The target is a carboxypeptidase regulatory-like domain-containing protein from Chitinophagaceae, possibly a single domain of it, and the binder is a nanobody. All structures and binding outcomes here are computed, and none has been tested experimentally.

Target: MKIDAMKIFISLAMMACLAMGCTKEDAAEESSTCSGSAGFTNIENKITVTQGIYGTISFTEGNCMPGPGPRDCRTCPVSRTVKIYRYTTNNNAIRANNYVANFYERFTTELVAETKSDANGFYQLTLPAGNYTMVVVENGLLYAAFGDGQGGIQPITVATGKAEVNFGITYKAAF

Starting design: DVQLVESGGGLVQPGGSLRLSCAASESILRFFPMAWYRQGPGEQRELVAVILLDGRTSYADSVKGRFTISRDNAKNMVYLLMSNLRPEDTAVYYCNRVSSDPWGQGTQVTVSS

Here is the predicted structure of the unmutated complex.
Amino acid sequence: MKIDAMKIFISLAMMACLAMGCTKEDAAEESSTCSGSAGFTNIENKITVTQGIYGTISFTEGNCMPGPGPRDCRTCPVSRTVKIYRYTTNNNAIRANNYVANFYERFTTELVAETKSDANGFYQLTLPAGNYTMVVVENGLLYAAFGDGQGGIQPITVATGKAEVNFGITYKAAF
Amino acid sequence: DVQLVESGGGLVQPGGSLRLSCAASESILRFFPMAWYRQGPGEQRELVAVILLDGRTSYADSVKGRFTISRDNAKNMVYLLMSNLRPEDTAVYYCNRVSSDPWGQGTQVTVSS
């Protein structure tokens, strides 16, 4: 069987992922799970933003349901691209898969700011006061952990000053 | 590196209450989901309670309704309120960023009639 650009529209290096809609970035991010995660590192001294948000991006995986016996649950800080959009609802979002609510191909709202968390998971961004949607890039897609129950996707509200917003990637964890 | 310090354990009678506290040598606990574990003699650590970044919590069936995990982000503290304690709750209790090194020394809870 031939993989042609029209059918897949992806680079040859990603042929192993074509059937599931994977991209080259999906394969690379799969290799960056919590194996060998570092211990605690102080990030508070890195905070310099005066108007906007700061915090951490963390990844949790494994069986995280409390109970007897060993659990393979882990949480680690991760480096991820962080994207801030104007407040986005389901009407302004293109889902990656209609049966998986946490992943989106794109939003139709304005991308306001972008950064990347460091190896300790730390990020910060200057943002005017306002209402936004915060996502991270995971497996080449936009990932949001939850909504506001009114169709809003990962909403954050930024008031005057700085605010702490910590983001957890949890799609590989059972709670 | 950061050190985790658990405190608030002790000897109590069945039916008693204790509040365990978790601190760190640096102000970092509020940035991650946190958990309490316990370990009896010769046993593996058991995950007892989890608190997520958005405040959601979950508990082992053996402690539901009796234990409450909470956090105070302003003080960078995590707590475990234990009530109606039973002899089987006897263990060393540990807090952690969900099963990550390093671990603290823990705090001993002994429930004895």
């Amino acid at each position: 069987m031939k993989i042609d650009a029209m059918k897949i529209f992806i680079s040859l290096a990603m042929m192993a992922c074509l059937a599931m809609g994977c991209t080259k970035e999906d394969a690379a991010e799969e290799s960056s799970t919590c194996s060998g995660s570092a211990g605690f590192t102080n990030i508070e001294n890195k905070i310099t933003v005066t108007q906007g948000i700061y915090g951490t991006i963390s990844f949790t995986e494994g069986n995280c349901m409390p109970g007897p016996g060993p659990r393979d649950c882990r949480t680690c800080p991760v480096s991820r691209t962080v994207k801030i959009y104007r407040y986005t609802t389901n009407n302004n979002a293109i889902r990656a898969n209609n049966y998986v609510a946490n992943f989106y191909e794109r939003f139709t709202t304005e991308l306001v700011a972008e950064t990347k968390s460091d190896a300790n998971g730390f990020y910060q961004l200057t943002l005017p006061a306002g209402n936004y949607t915060m996502v991270v890039v995971e497996n080449g897609l936009l990932y949001a952990a939850f909504g506001d129950g009114q169709g809003g996707i990962q909403p954050i509200t930024v008031a005057t000053g700085k605010a702490e917003v910590n983001f957890g990637i949890t799609y590989k964890a059972a709670f | 590196d950061v050190q985790l310090v658990e405190s608030g354990g002790g000897l109590v009678q069945p039916g008693g209450s204790l509040r365990l506290s978790c601190a760190a040598s640096e102000s970092i606990l509020r940035f991650f989901p946190m958990a309490w574990y316990r370990q009896g003699p010769g046993e593996q650590r058991e995950l007892v309670a989890v608190i997520l970044l958005d405040g959601r919590t979950s508990y082992a069936d053996s402690v539901k309704g009796r234990f409450t995990i909470s956090r105070d982000n302003a003080k960078n503290m995590v707590y475990l309120l234990m009530s109606n304690l039973r002899p089987e709750d006897t263990a060393v209790y540990y807090c952690n960023r969900v099963s990550s090194d390093p671990w603290g020394q823990g705090t001993q809870v002994t429930v004895s009639s």

Residues are numbered sequentially along each chain, without an antibody numbering scheme. The nanobody's CDR1 carries R30, which forms salt bridges with target E44 and E164, and the aromatic pair F31 and F32, which lie against target I43, T56, S58 and P77. CDR2 reaches target N166, F167 and F175, while V98 in CDR3 makes a backbone hydrogen bond with target T75. Framework residues cover the target loop from C64 to R71, and several side chains gather around target F40.

The first variant combines V50E, R97K and D101P, and scores far below the starting design. Binder V50 only grazes target C64 and P66, R97 lies against F40 and hydrogen-bonds to the A38 backbone, and D101 has no stable contact. The variant cannot be placed reliably. A charge beside a nonpolar loop, or a proline constraining CDR3, could be responsible.

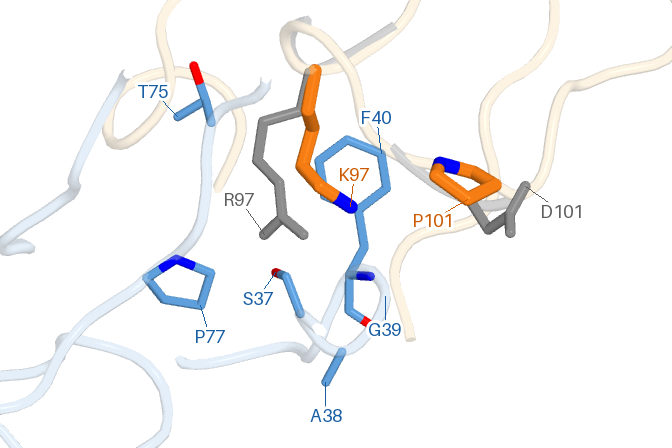
R97K and D101P overlaid on the earlier pose near target A38 and F40, with old side chains gray, new ones orange and target residues blue. Only one of the repeated predictions is pictured each time, with dashes for its possible hydrogen bonds; the text goes by what most predictions agree on, which may be fewer bonds.

With R97L and S100M, predicted binding is improved. Leucine 97 gives up the hydrogen bond to target A38 but stays against F40. Serine 100 had no lasting contact, whereas methionine reaches target F40 and T75, and binder E26 gains a hydrogen bond to the target N42 backbone. Nonpolar packing seems to suit this patch, though neither change is tested alone. Both enter the running best.

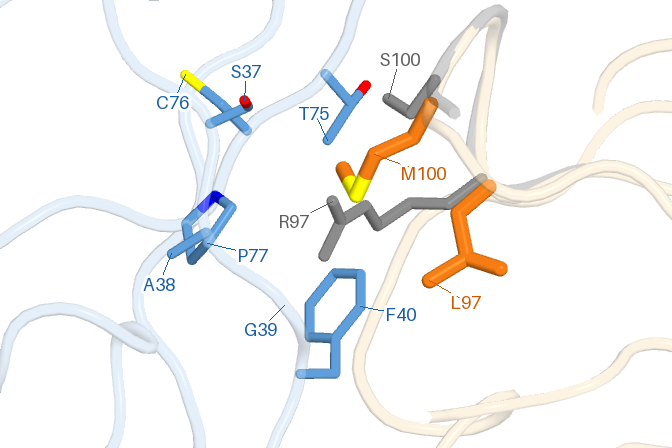
R97L and S100M beside target A38, F40 and T75.

The variant with E26S, R30K and S58V is predicted to bind far worse than the running best. Binder E26 contacts target T41 and N42, R30 pairs with E44 and E164, and binder S58 rests on P66. No dependable pose emerges after the changes. Lysine keeps the positive charge but lacks arginine's broad guanidinium group, so it may span the acidic residues less well.

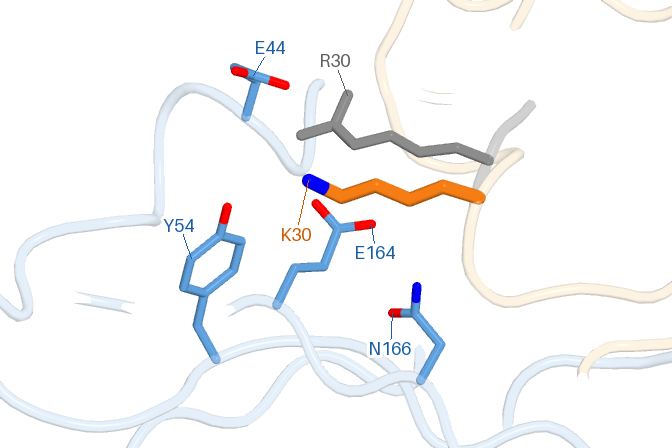
R30K overlaid on the earlier pose near target E44 and E164.

Pairing I28D with S58H greatly reduces predicted binding. Binder I28 sits against target F40 and binder S58 against P66, but where their replacements lie is uncertain. Aspartate is a poor partner for a phenyl ring and adds negative charge near the target's glutamates, while histidine may crowd the proline.

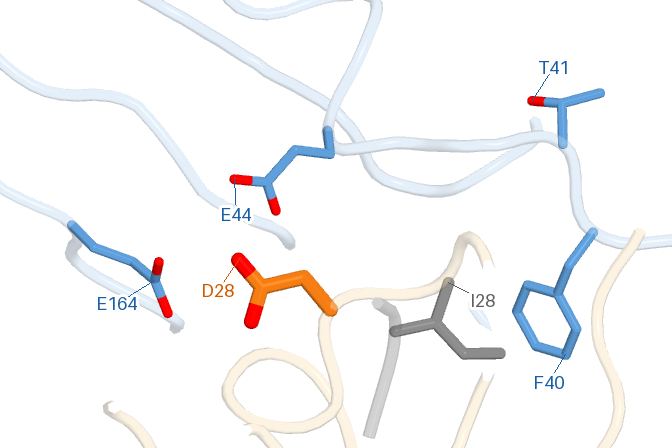
I28D overlaid on the earlier pose near target F40, E44 and E164.

E26L together with F31N scores far below the running best. Binder F31 packs against target I43, T56 and E164, and its backbone hydrogen-bonds to T56. Asparagine offers much less nonpolar surface, and leucine cannot make the side-chain hydrogen bond from E26 to target N42. Either loss might explain why the complex has no reliable arrangement.

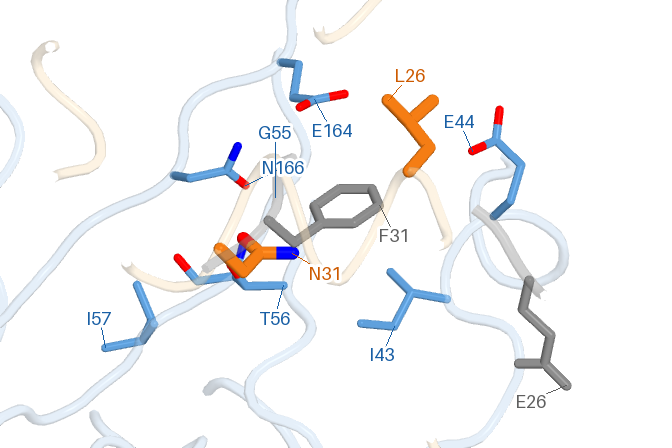
F31N and E26L overlaid on the earlier pose, with target I43, T56 and E164.

Next come R30Y and P33Q, and predicted binding falls sharply. Tyrosine cannot form the salt bridges of binder R30 with target E44 and E164. Glutamine replaces a proline that touches target T75 and may help shape CDR1. The variant's placement is unresolved, so both explanations are inferences.

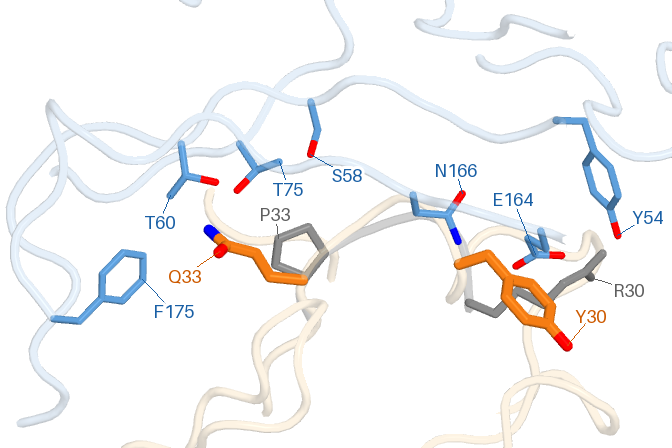
R30Y and P33Q overlaid on the earlier pose near target T75 and E164.

A variant carrying R30N and L53Y is predicted to bind much worse. In the running best, R30 faces the target's acidic pair and L53 lies on N166 and F167. Here the nanobody docks differently: N30 hydrogen-bonds to target N102, and Y53 packs against A145 and F146. These new contacts belong to another pose and do not make up for the original ones.

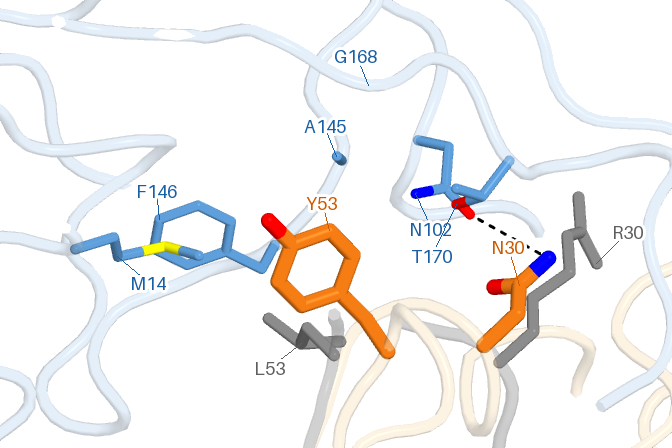
L53Y and R30N near target N102, A145 and F146, with the old binder overlaid on the new pose.

Combining F32D, L53F and V98L gives a score far below the running best. Binder F32 spreads across target F40, I43, T56, S58 and P77, L53 meets N166 and F167, and V98 lies along C73 to T75. The variant finds no convincing pose. Exchanging a well-packed ring for a small charged group is the most drastic step chemically, although all three changes could contribute.

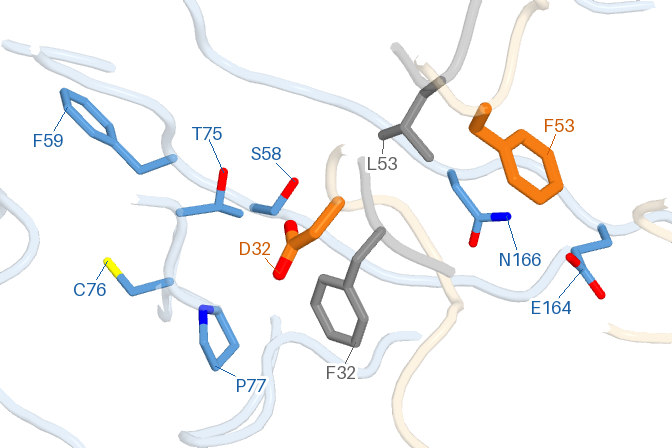
L53F and F32D overlaid on the earlier pose, with target S58, P77 and N166.

With L52P and M100G, predicted binding is reduced. Binder L52 touches target F175 and M100 touches F40 and T75, whereas neither replacement holds a stable contact. The hydrogen bond from binder E26 to target N42 also disappears. The result suggests that nonpolar reach is useful at one or both positions.

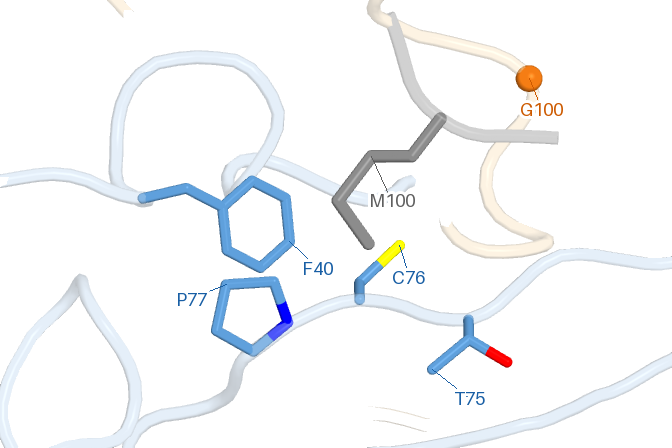
M100G beside target F40 and T75.

The variant with L52V, V98L and D101L scores above the running best. Valine 52 preserves the contact with target F175. Leucine 98 retains the packing on C73 and R74 and the backbone hydrogen bond to T75, and now packs against T75 as well. Leucine 101 merely brushes target S37, where aspartate had no stable contact. Elsewhere, binder Q44 and V50 settle against target P70 and P66, while P33 and L97 lose their packing on T75 and F40.

A fuller fit at position 98 is a plausible cause, but it is not isolated. V98L also appeared with F32D and L53F, which makes those two the likelier sources of that earlier drop. All three changes join the running best.

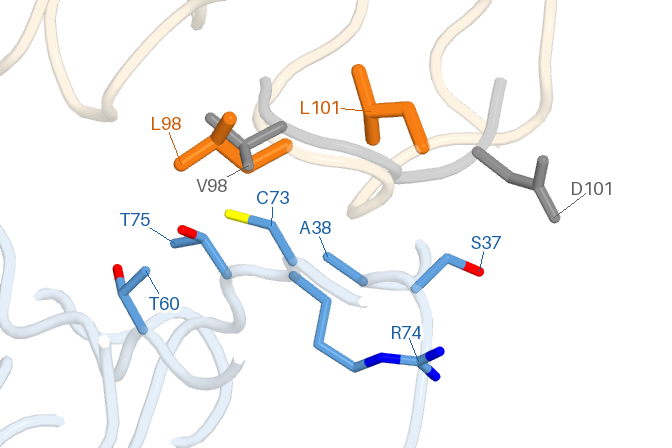
V98L and D101L beside target S37, C73, R74 and T75.

Introducing L98R and L101R greatly reduces predicted binding. The leucine at 98 lies along target C73 to T75, while the one at 101 hardly reaches S37. The arginine variant has no trustworthy pose. Positive charge near target R71 and R74 may be repelled.

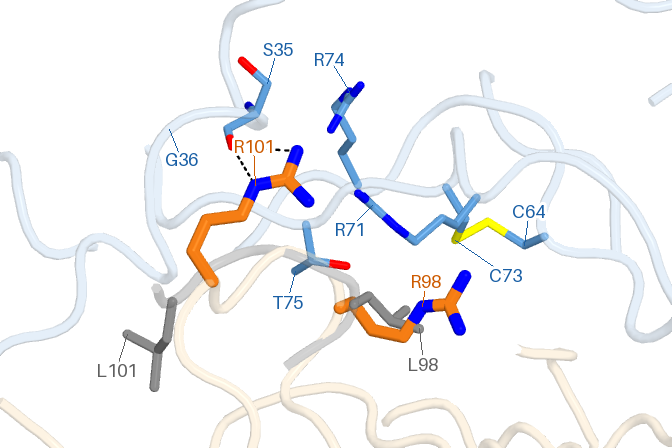
L98R and L101R with target G36, R71, R74 and T75.

F31Y, P33A and L53F together are predicted to bind far worse. Binder F31 is still against target I43, T56 and E164, P33 only skims S58, T60 and T75, and L53 rests on N166. Although the changes look mild, the variant cannot be positioned with confidence. The added hydroxyl or the larger ring at 53 may lack room, or alanine may loosen the loop; the contacts do not decide.

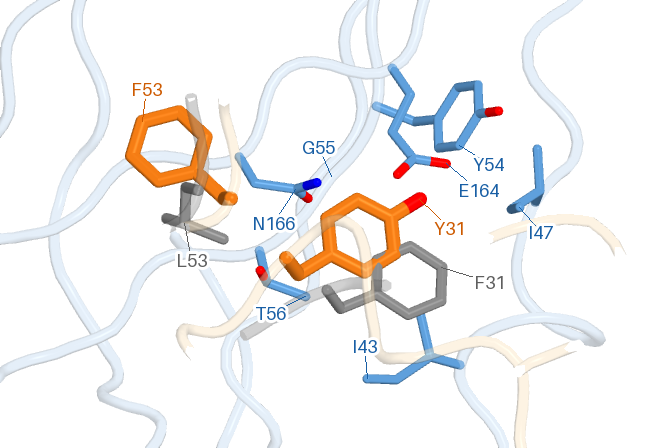
F31Y and L53F overlaid on the earlier pose near target I43, T56 and N166.

The pair R30W and L98N scores far below the running best. Tryptophan removes the charge that meets target E44 and E164, and asparagine puts a polar amide where leucine packs along C73 to T75. With both areas altered and no reliable pose, their effects cannot be separated.

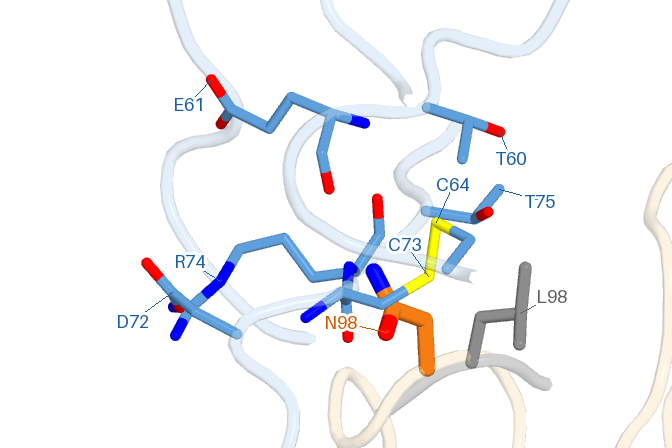
L98N overlaid on the earlier pose beside target C73, R74 and T75.

For R30P, F31Y and P33S, predicted binding is much reduced. Proline cannot supply the salt bridges of binder R30, tyrosine alters the ring facing target I43 and T56, and serine replaces a lightly contacting proline. The docking is uncertain. Moving a proline within CDR1 could also reshape the loop.

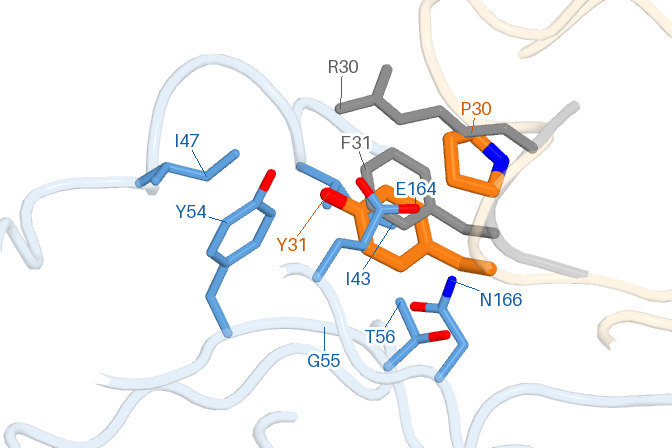
F31Y and R30P overlaid on the earlier pose near target I43, T56 and E164.

A variant with F32S, Y59E and L98G is predicted to bind far worse than the running best. Binder F32 covers target T56, S58 and P77, L98 lies on C73 to T75, and Y59 only grazes P66. No settled pose results. Serine and glycine remove most of the packing surface at 32 and 98, which probably matters more than the marginal contact at 59.

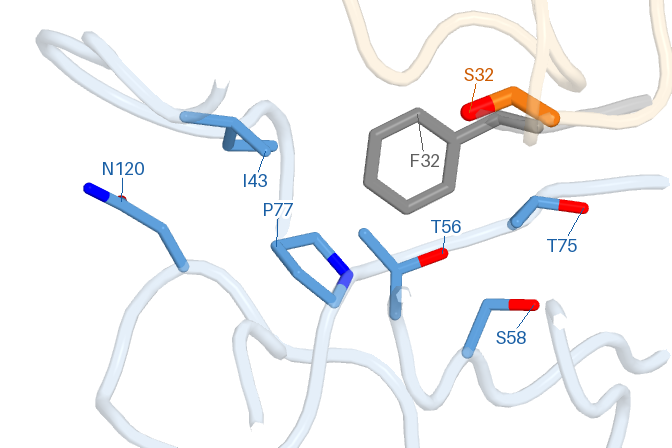
F32S overlaid on the earlier pose beside target T56, S58 and P77.

R30I with L101H scores far below the running best. Isoleucine cannot pair with target E44 and E164, and histidine replaces a leucine that scarcely meets S37. The variant's position is unreliable, but the earlier contacts point to the loss of arginine as the likelier cause.

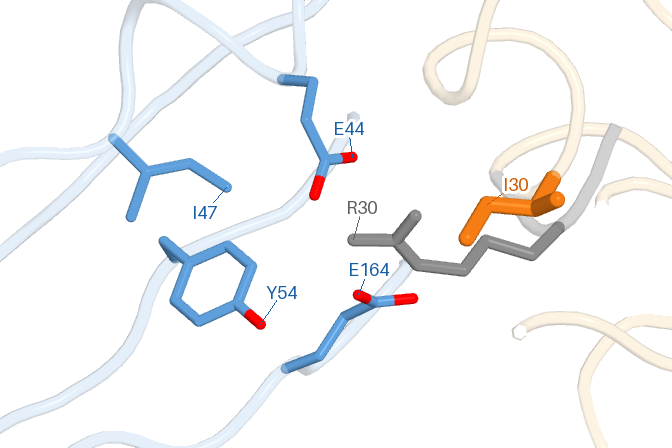
R30I overlaid on the earlier pose near target E44 and E164.

The best design overall carries L52V, R97L, V98L, S100M and D101L. It is predicted to bind far better than the start, and its interface is modeled with confidence.

Final design: DVQLVESGGGLVQPGGSLRLSCAASESILRFFPMAWYRQGPGEQRELVAVIVLDGRTSYADSVKGRFTISRDNAKNMVYLLMSNLRPEDTAVYYCNLLSMLPWGQGTQVTVSS

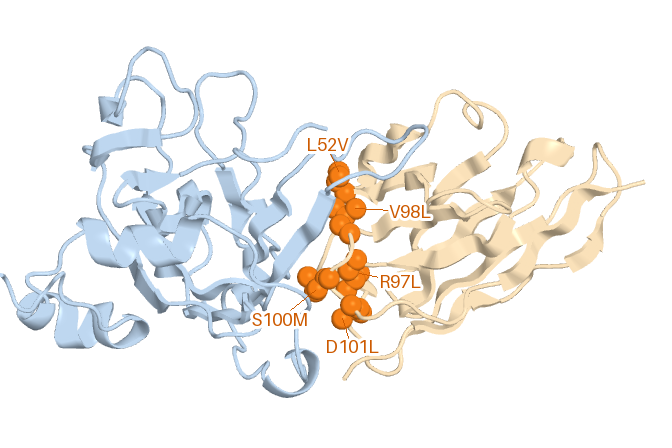
The whole final complex, with the target pale blue, the binder pale orange and side chains that differ from the start as orange spheres.

Against this target, the predictions favor keeping arginine at binder position 30, facing target E44 and E164, and phenylalanines at 31 and 32, covering target I43, T56, S58 and P77. Every variant that replaces one of them scores far lower, even with lysine at 30 or tyrosine at 31, though always alongside other changes.

In CDR3, they favor nonpolar side chains: leucine at 98 along target C73 to T75, and methionine at 100, which in the final design lies on target T75, C76 and P77 and makes a backbone hydrogen bond to S37. Leucines at 97 and 101 accompany the gains but have little direct contact. Valine or leucine at 52 suits target F175, and binder Q44, E46, L47, V50, S58 and A60 cover the target's C64 to R71 loop. The predictions argue against charged, polar or absent side chains at 98, aromatic rings at 53, larger residues at 58, and small polar replacements for the CDR1 phenylalanines.